The target was a bacterial EthD domain-containing protein.

Target sequence: MVKLIFCLRRKPGMSPQDFRDYWANHHAPLVQKHARALGIQRYVQSYTLPSSGFSRIADARGAPEAFDGVAELWFTSTSDMKERGATEEGRAAGRALLEDEARFIDLARSPLWISEEKEFL

Starting antibody Fv, with heavy (HC) and light (LC) chains each numbered sequentially: VH: QVQLVESGGGSVQPGRSLRLSCEASGFTFDLYEMHWVRQPPGKGLEWVSSISKGGLVTAYADSVKGRFTISRDNARNSLYLQMNSLRLEDTAFYYCAKDYSDDPDLIDALGYWGQGTLVTVSS VL: QSVLTQPPSASGTPGQRVTISCSGSSSDIDDAEVYWYQQLPGTAPKLLIYRNDERPSGVPDRFSGSRSGTSASLAISGLRSEDEADYYCAAPPGWWRPEEVFGTGTKVTVL

Computed backbone of the complex, before any changes:
Amino acid sequence: MVKLIFCLRRKPGMSPQDFRDYWANHHAPLVQKHARALGIQRYVQSYTLPSSGFSRIADARGAPEAFDGVAELWFTSTSDMKERGATEEGRAAGRALLEDEARFIDLARSPLWISEEKEFL
Amino acid sequence: QVQLVESGGGSVQPGRSLRLSCEASGFTFDLYEMHWVRQPPGKGLEWVSSISKGGLVTAYADSVKGRFTISRDNARNSLYLQMNSLRLEDTAFYYCAKDYSDDPDLIDALGYWGQGTLVTVSS
Amino acid sequence: QSVLTQPPSASGTPGQRVTISCSGSSSDIDDAEVYWYQQLPGTAPKLLIYRNDERPSGVPDRFSGSRSGTSASLAISGLRSEDEADYYCAAPPGWWRPEEVFGTGTKVTVL
Repeated sequence: MVKLIFCLRRKPGMSPQDFRDYWANHHAPLVQKHARALGIQRYVQSYTLPSSGFSRIADARGAPEAFDGVAELWFTSTSDMKERGATEEGRAAGRALLEDEARFIDLARSPLWISEEKEFL
Repeated sequence: QVQLVESGGGSVQPGRSLRLSCEASGFTFDLYEMHWVRQPPGKGLEWVSSISKGGLVTAYADSVKGRFTISRDNARNSLYLQMNSLRLEDTAFYYCAKDYSDDPDLIDALGYWGQGTLVTVSS
Repeated sequence: QSVLTQPPSASGTPGQRVTISCSGSSSDIDDAEVYWYQQLPGTAPKLLIYRNDERPSGVPDRFSGSRSGTSASLAISGLRSEDEADYYCAAPPGWWRPEEVFGTGTKVTVL
């Protein structure tokens, strides 16, 4: 299993509530529609909570500005990701997701990468 | 029947600008991404730029990045290429192109091409 | 920008079989489907083969495509004078790549 991590910043001028509503109610159904074609095994959205009471954790570390949320997508392997993404269905699915992401995500300020996991608990 | 008609080509000096247009008909334009491909006279094909169906995502060949801007007007079924800071190596036939598939949920190969419009950059 | 390598020319006599190779780096075509275009003199490219080996409607079955690893081939069997053209392979953009990659082109001459 490999995991794609996508740390999201909302588009300028979009409220945090409008961002979460779009992500959960419009984008997530599109991810679900295309999950089989792209080989997505699991999809999780993590919403950044309002920082009252907890901002001190980040402050103590000198942490940079938090993201508005984090998407996590699991795939069987990097080879399966490449193979499925190279199909006509996979290409179309990836384009549809990217176009929809451009509607609510500040893509230039939202990093993503592929990772592997090691569980300690 | 899918038709793509390019226009706006011509002769210009280096450093000048041109704007190409492509008028599309015979399909639902806003369901498909669109592409520009160029071909220098007597040479091979080179991908130039692509634009997503909603116009929100663009991509460019390294050779044109920062100088060319792709855009579309879905209400007018039109695709554009703004070419700034033109160079001698930009001399080519410019084609607009659409995917072969009629299904917007599939992406195959570029199957529909216009006739091309010639851009000549010379001093 | 990446490019797919083809021989600059190929030739045959009528009725012969001509094969055109197409190769690239593993980052260019490793998992991508390969497409082929025919370009007659003074015309736009025409799609000849898609998804490595499938033919659009109206393309004669004497045109065939194949793929092995990062190499692909177009074969023209029963060569005819009207097959004299330029031929290009291409790899379409994948989910992870925004750009299309074209081959260098092969001029087929019928002797």

All structures and effects on binding were computed, not measured, and may be mistaken.

## Mutant 1: LC W95F

Computed binding fell sharply with LC W95F. In CDR-L3, the tryptophan had rested against target L38, F75, G85 and G94, with a backbone hydrogen bond to G85. The mutant yielded no reliable pose for comparison, but the smaller ring probably could not fill the same space.

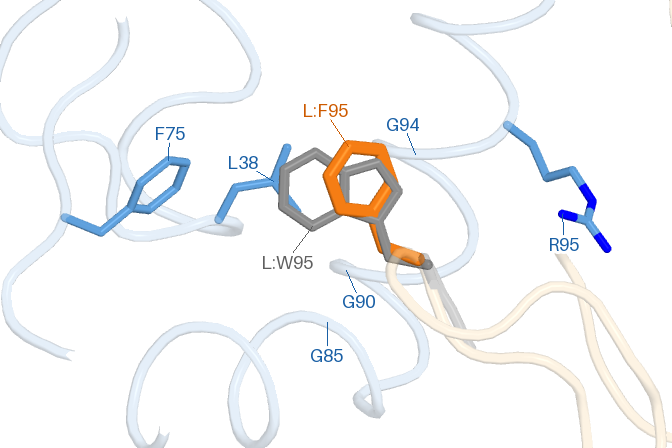
LC W95F near target L38, F75, G85 and G94, with the old side chain gray, the new one orange and target residues blue. In every panel, a dashed line is a polar contact in that particular model; the text counts only contacts that most of the models share.

## Mutant 2: LC D31Y and LC P98L

Together, LC D31Y and LC P98L improved the modelled interface and entered the working design. The CDR-L1 tyrosine kept the aspartate's contacts with target K82 and E83, adding packing and a hydrogen bond at S79. In CDR-L3, leucine lay against target R95 and L98, whereas proline had only grazed R95. Either mutation could have supplied the gain.

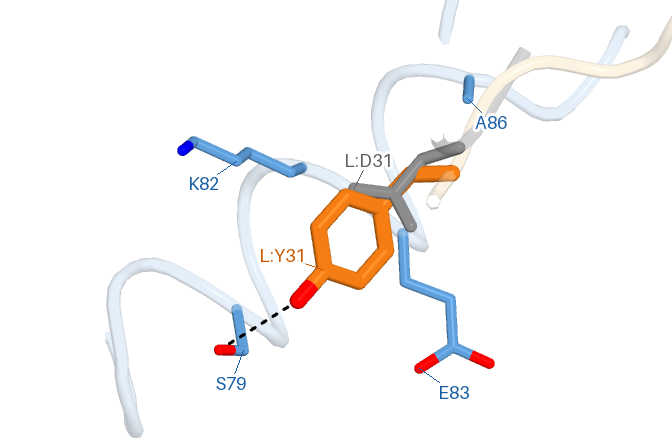
LC D31Y beside target S79, K82 and E83.

## Mutant 3: HC V57Y

HC V57Y sent computed binding far down. Valine in CDR-H2 had touched target L98 and E99, but tyrosine kept only L98. Distant contacts also disappeared, including those between LC Y31 and target S79, suggesting that the bulky ring shifted the fit.

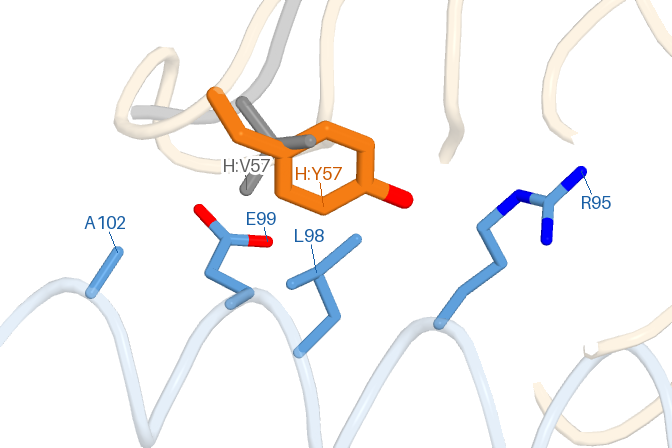
HC V57Y beside target L98 and E99.

## Mutant 4: HC L56T

With HC L56T, the modelled interface deteriorated greatly. This CDR-H2 leucine had covered target E99 and R103, while threonine merely brushed E99 and A102. Long charged residues have nonpolar stems, which the shorter, more polar threonine probably covered poorly.

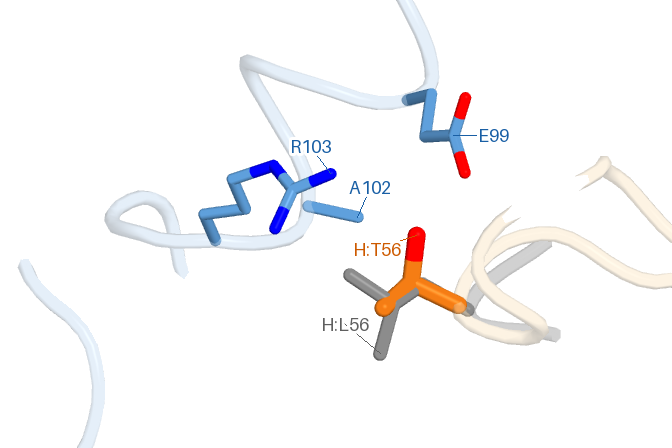
HC L56T facing target E99, A102 and R103.

## Mutant 5: HC G55D and LC Y31W

Combining HC G55D with LC Y31W lowered computed binding. The CDR-H2 aspartate lost glycine's backbone hydrogen bond to target E99 and put an acid near an acid. Tryptophan gave up tyrosine's contacts with target S79, K82 and E83, scarcely reaching A86. Both losses were plausible causes.

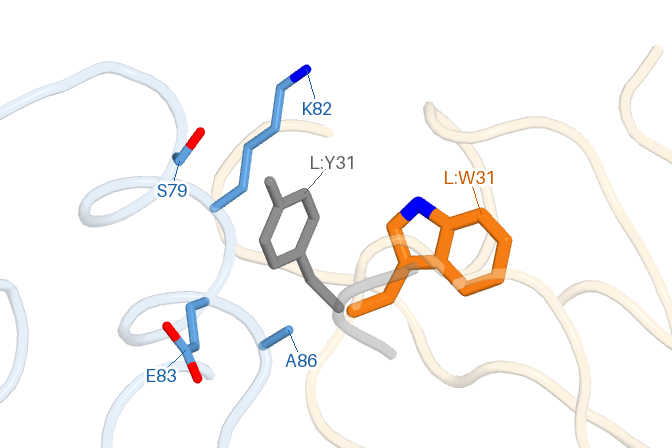
LC Y31W with target S79, K82, E83 and A86.

## Mutant 6: HC S52H and LC S27I

The pair HC S52H and LC S27I made the modelled interface deteriorate. Histidine in CDR-H2 packed against target R95 and E99 but lacked serine's hydrogen bond to E99. LC position 27, in CDR-L1, only skimmed target K82 before and after. The lost bond was the likelier explanation, although neither mutation was tested alone.

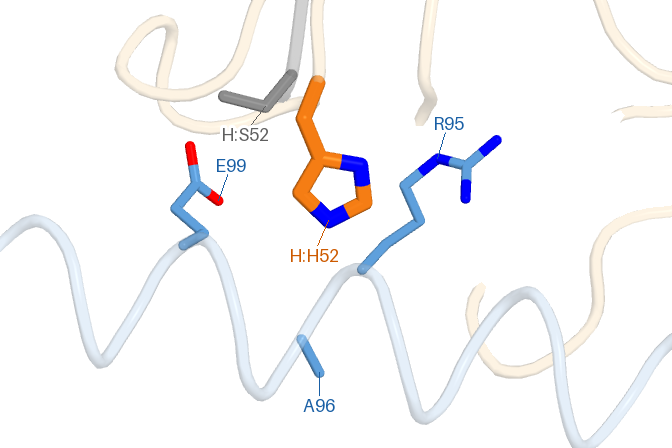
HC S52H near target R95 and E99.

## Mutant 7: LC E33Y

LC E33Y raised computed binding and joined the working design. The CDR-L1 glutamate had formed a salt bridge with target R91 but sat close to the like charge of E88. Tyrosine instead leaned on target T87, presumably relieving that repulsion. Target R91 also lost a salt bridge with HC D108, but gained one with LC E100, along with hydrogen bonds to the backbones of HC D108 and LC P93.

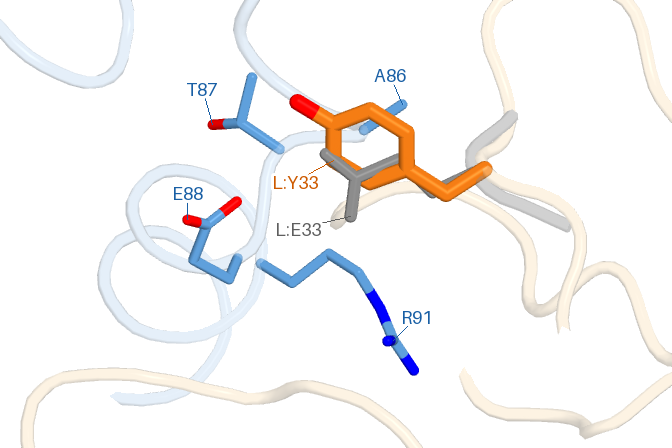
LC E33Y among target T87, E88 and R91.

## Mutant 8: HC D108G and LC P92S

A large improvement in the modelled interface followed HC D108G and LC P92S, and both were carried forward. Glycine in CDR-H3 preserved the backbone hydrogen bond to target R91. Serine in CDR-L3 packed against that arginine as proline had, and also hydrogen-bonded to it. Meanwhile, HC Y100 and LC Y35 gained hydrogen bonds to target E88. Removing the aspartate may have let these tyrosines reach the glutamate, though the credit could not be divided between the mutations.

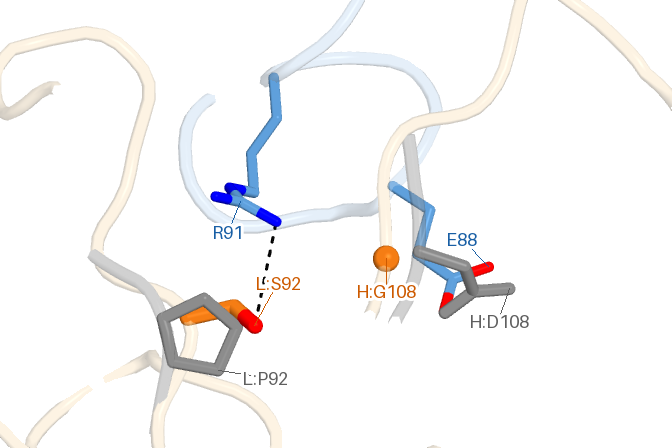
HC D108G and LC P92S around target E88 and R91.

## Mutant 9: LC Y33E and LC P93G

Computed binding went down with LC Y33E and LC P93G. Restoring glutamate exchanged packing against target T87 and E88 for a like charge beside E88. Glycine in CDR-L3 retained proline's backbone hydrogen bond to target R91. The result agreed with mutant 7, although a more flexible loop might also have contributed.

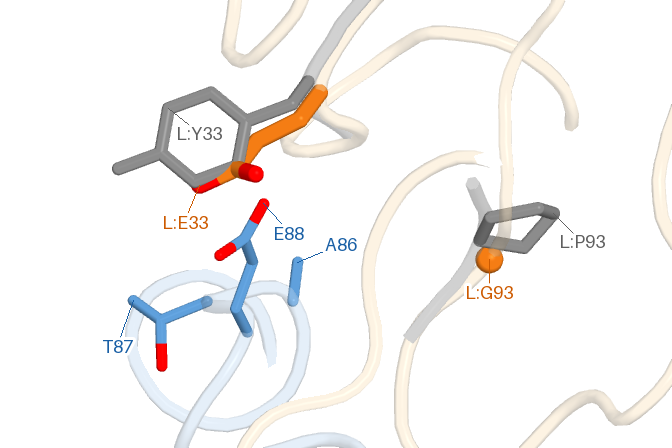
LC Y33E and LC P93G with target A86, T87 and E88.

## Mutant 10: HC L56A

HC L56A caused a steep drop in computed binding. Leucine had lain across target E99, A102 and R103, which alanine hardly reached, and the backbone hydrogen bonds from HC positions 55 and 56 to E99 disappeared. As with threonine, a shorter side chain seemed unable to seat CDR-H2 on the helix.

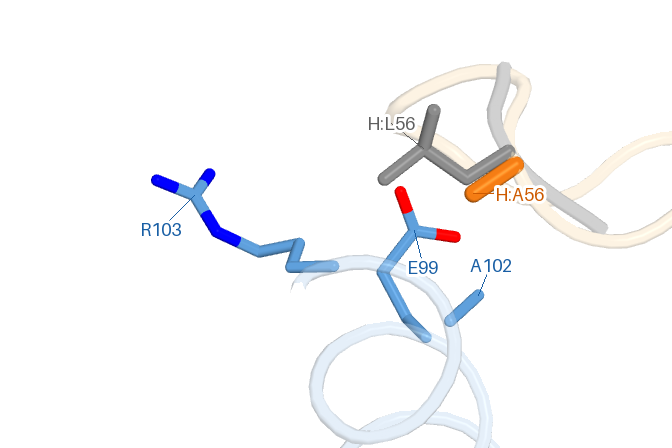
HC L56A facing target E99, A102 and R103.

## Mutant 11: HC G54H and HC L106R

HC G54H with HC L106R left computed binding essentially unchanged, so neither was kept. Histidine in CDR-H2 retained the backbone hydrogen bond to target E99 and added packing there. Arginine in CDR-H3 made a salt bridge with target E88 but lost leucine's contact with E89. Elsewhere, HC D105 paired with target K33, while HC L56 lost its packing against target A102. Gains and losses may have cancelled.

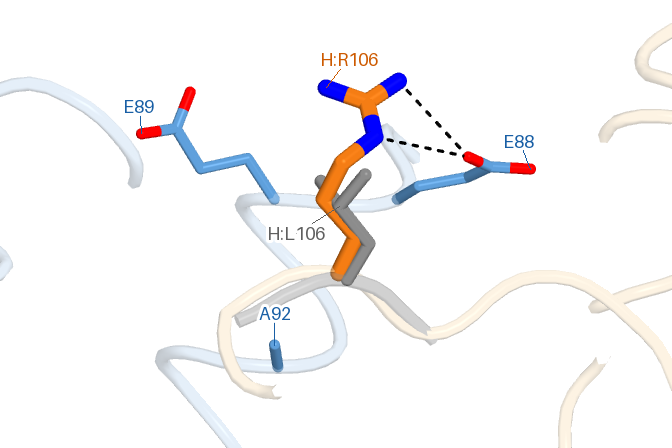
HC L106R near target E88, E89 and A92.

## Mutant 12: LC Y31W and LC Y35L

When LC Y31W accompanied LC Y35L, the modelled interface deteriorated severely. Within CDR-L1, tryptophan held on to target K82 but not E83. Leucine, lacking a hydroxyl, lost the hydrogen bond to target E88 and made no stable contact. Target R91 also lost packing from LC S92 and its bond to LC P93, so the damage apparently spread to CDR-L3.

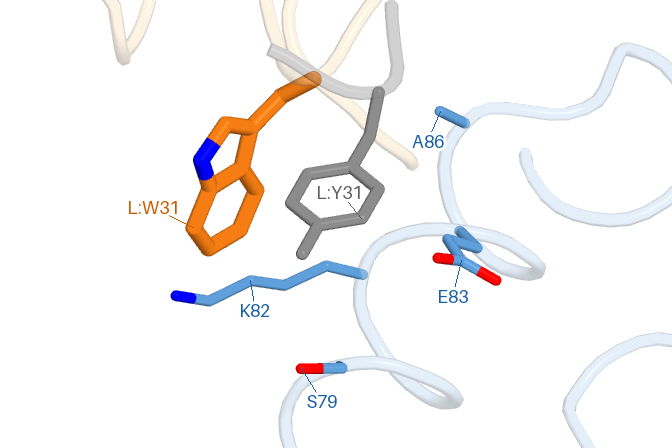
LC Y31W beside target K82 and E83.

## Mutant 13: LC Y31G and LC R97Q

LC Y31G and LC R97Q brought computed binding down. Glycine surrendered the ring's packing against target K82 and E83. Glutamine in CDR-L3 made a backbone hydrogen bond to target R95, which arginine had only grazed, but LC W96 slipped from target G85 and LC L98 from target L98. The new bond apparently did not repay the lost packing.

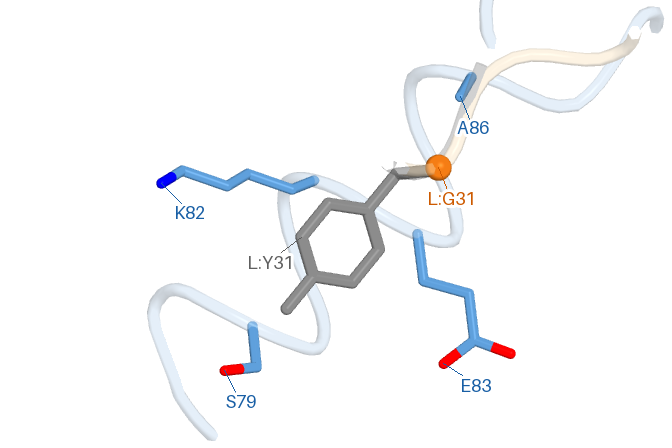
LC Y31G with target K82, E83 and A86.

## Mutant 14: HC G108N

Computed binding dropped greatly with HC G108N. Asparagine kept the backbone hydrogen bond to target R91 and added packing and a hydrogen bond at E88. However, HC Y100 and LC Y35 lost their own bonds to that glutamate. Since neutral asparagine, like aspartate, left these bonds unmade, the position probably needed empty space and not just the removal of charge.

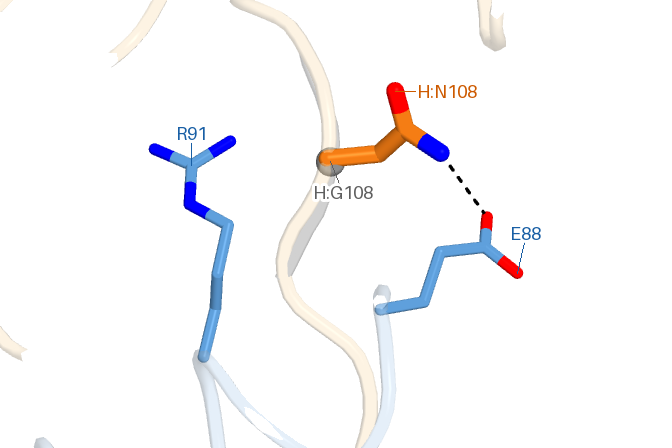
HC G108N beside target E88 and R91.

## The final design and the target's preferences

The best design was mutant 8, which carried HC D108G and LC D31Y, E33Y, P92S and P98L. Its computed binding was far above that of the starting antibody, and its interface was predicted with confidence.

Final sequence: VH: QVQLVESGGGSVQPGRSLRLSCEASGFTFDLYEMHWVRQPPGKGLEWVSSISKGGLVTAYADSVKGRFTISRDNARNSLYLQMNSLRLEDTAFYYCAKDYSDDPDLIGALGYWGQGTLVTVSS VL: QSVLTQPPSASGTPGQRVTISCSGSSSDIDYAYVYWYQQLPGTAPKLLIYRNDERPSGVPDRFSGSRSGTSASLAISGLRSEDEADYYCAASPGWWRLEEVFGTGTKVTVL

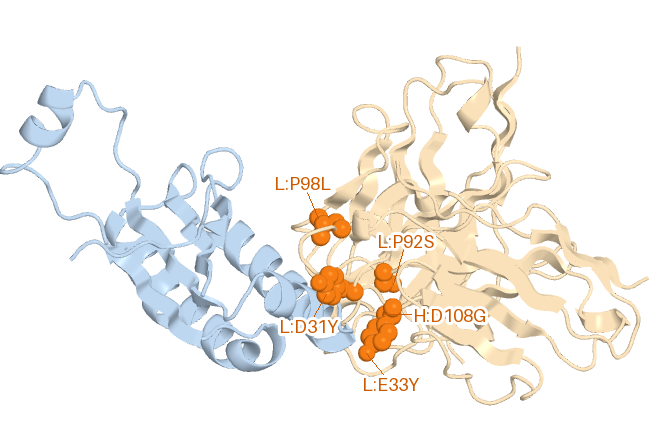
The whole final complex, with the target pale blue, the binder pale orange and side chains that differ from the start as orange spheres.

The predictions favored a binder that surrounded target E88 and R91 with polar partners. Target E88 took hydrogen bonds from HC Y100 and LC Y35 and a salt bridge from LC R51, with glycine at HC 108 apparently leaving room. Target R91 paired with LC S92, LC E100 and nearby backbone. Farther along the helix, target R95 formed a salt bridge with HC E33, and target E99 bonded to HC S52 and the CDR-H2 backbone.

For packing, the predictions favored tryptophan at LC 95, leucine at HC 56, compact valine at HC 57 and tyrosine at LC 33. Tyrosine at LC 31 and leucine at LC 98 were supported only by paired mutations. The changes to avoid were a smaller side chain at LC 95 or HC 56, more bulk at HC 57 or HC 108, an acid beside target E88, and new contacts that displaced existing hydrogen bonds.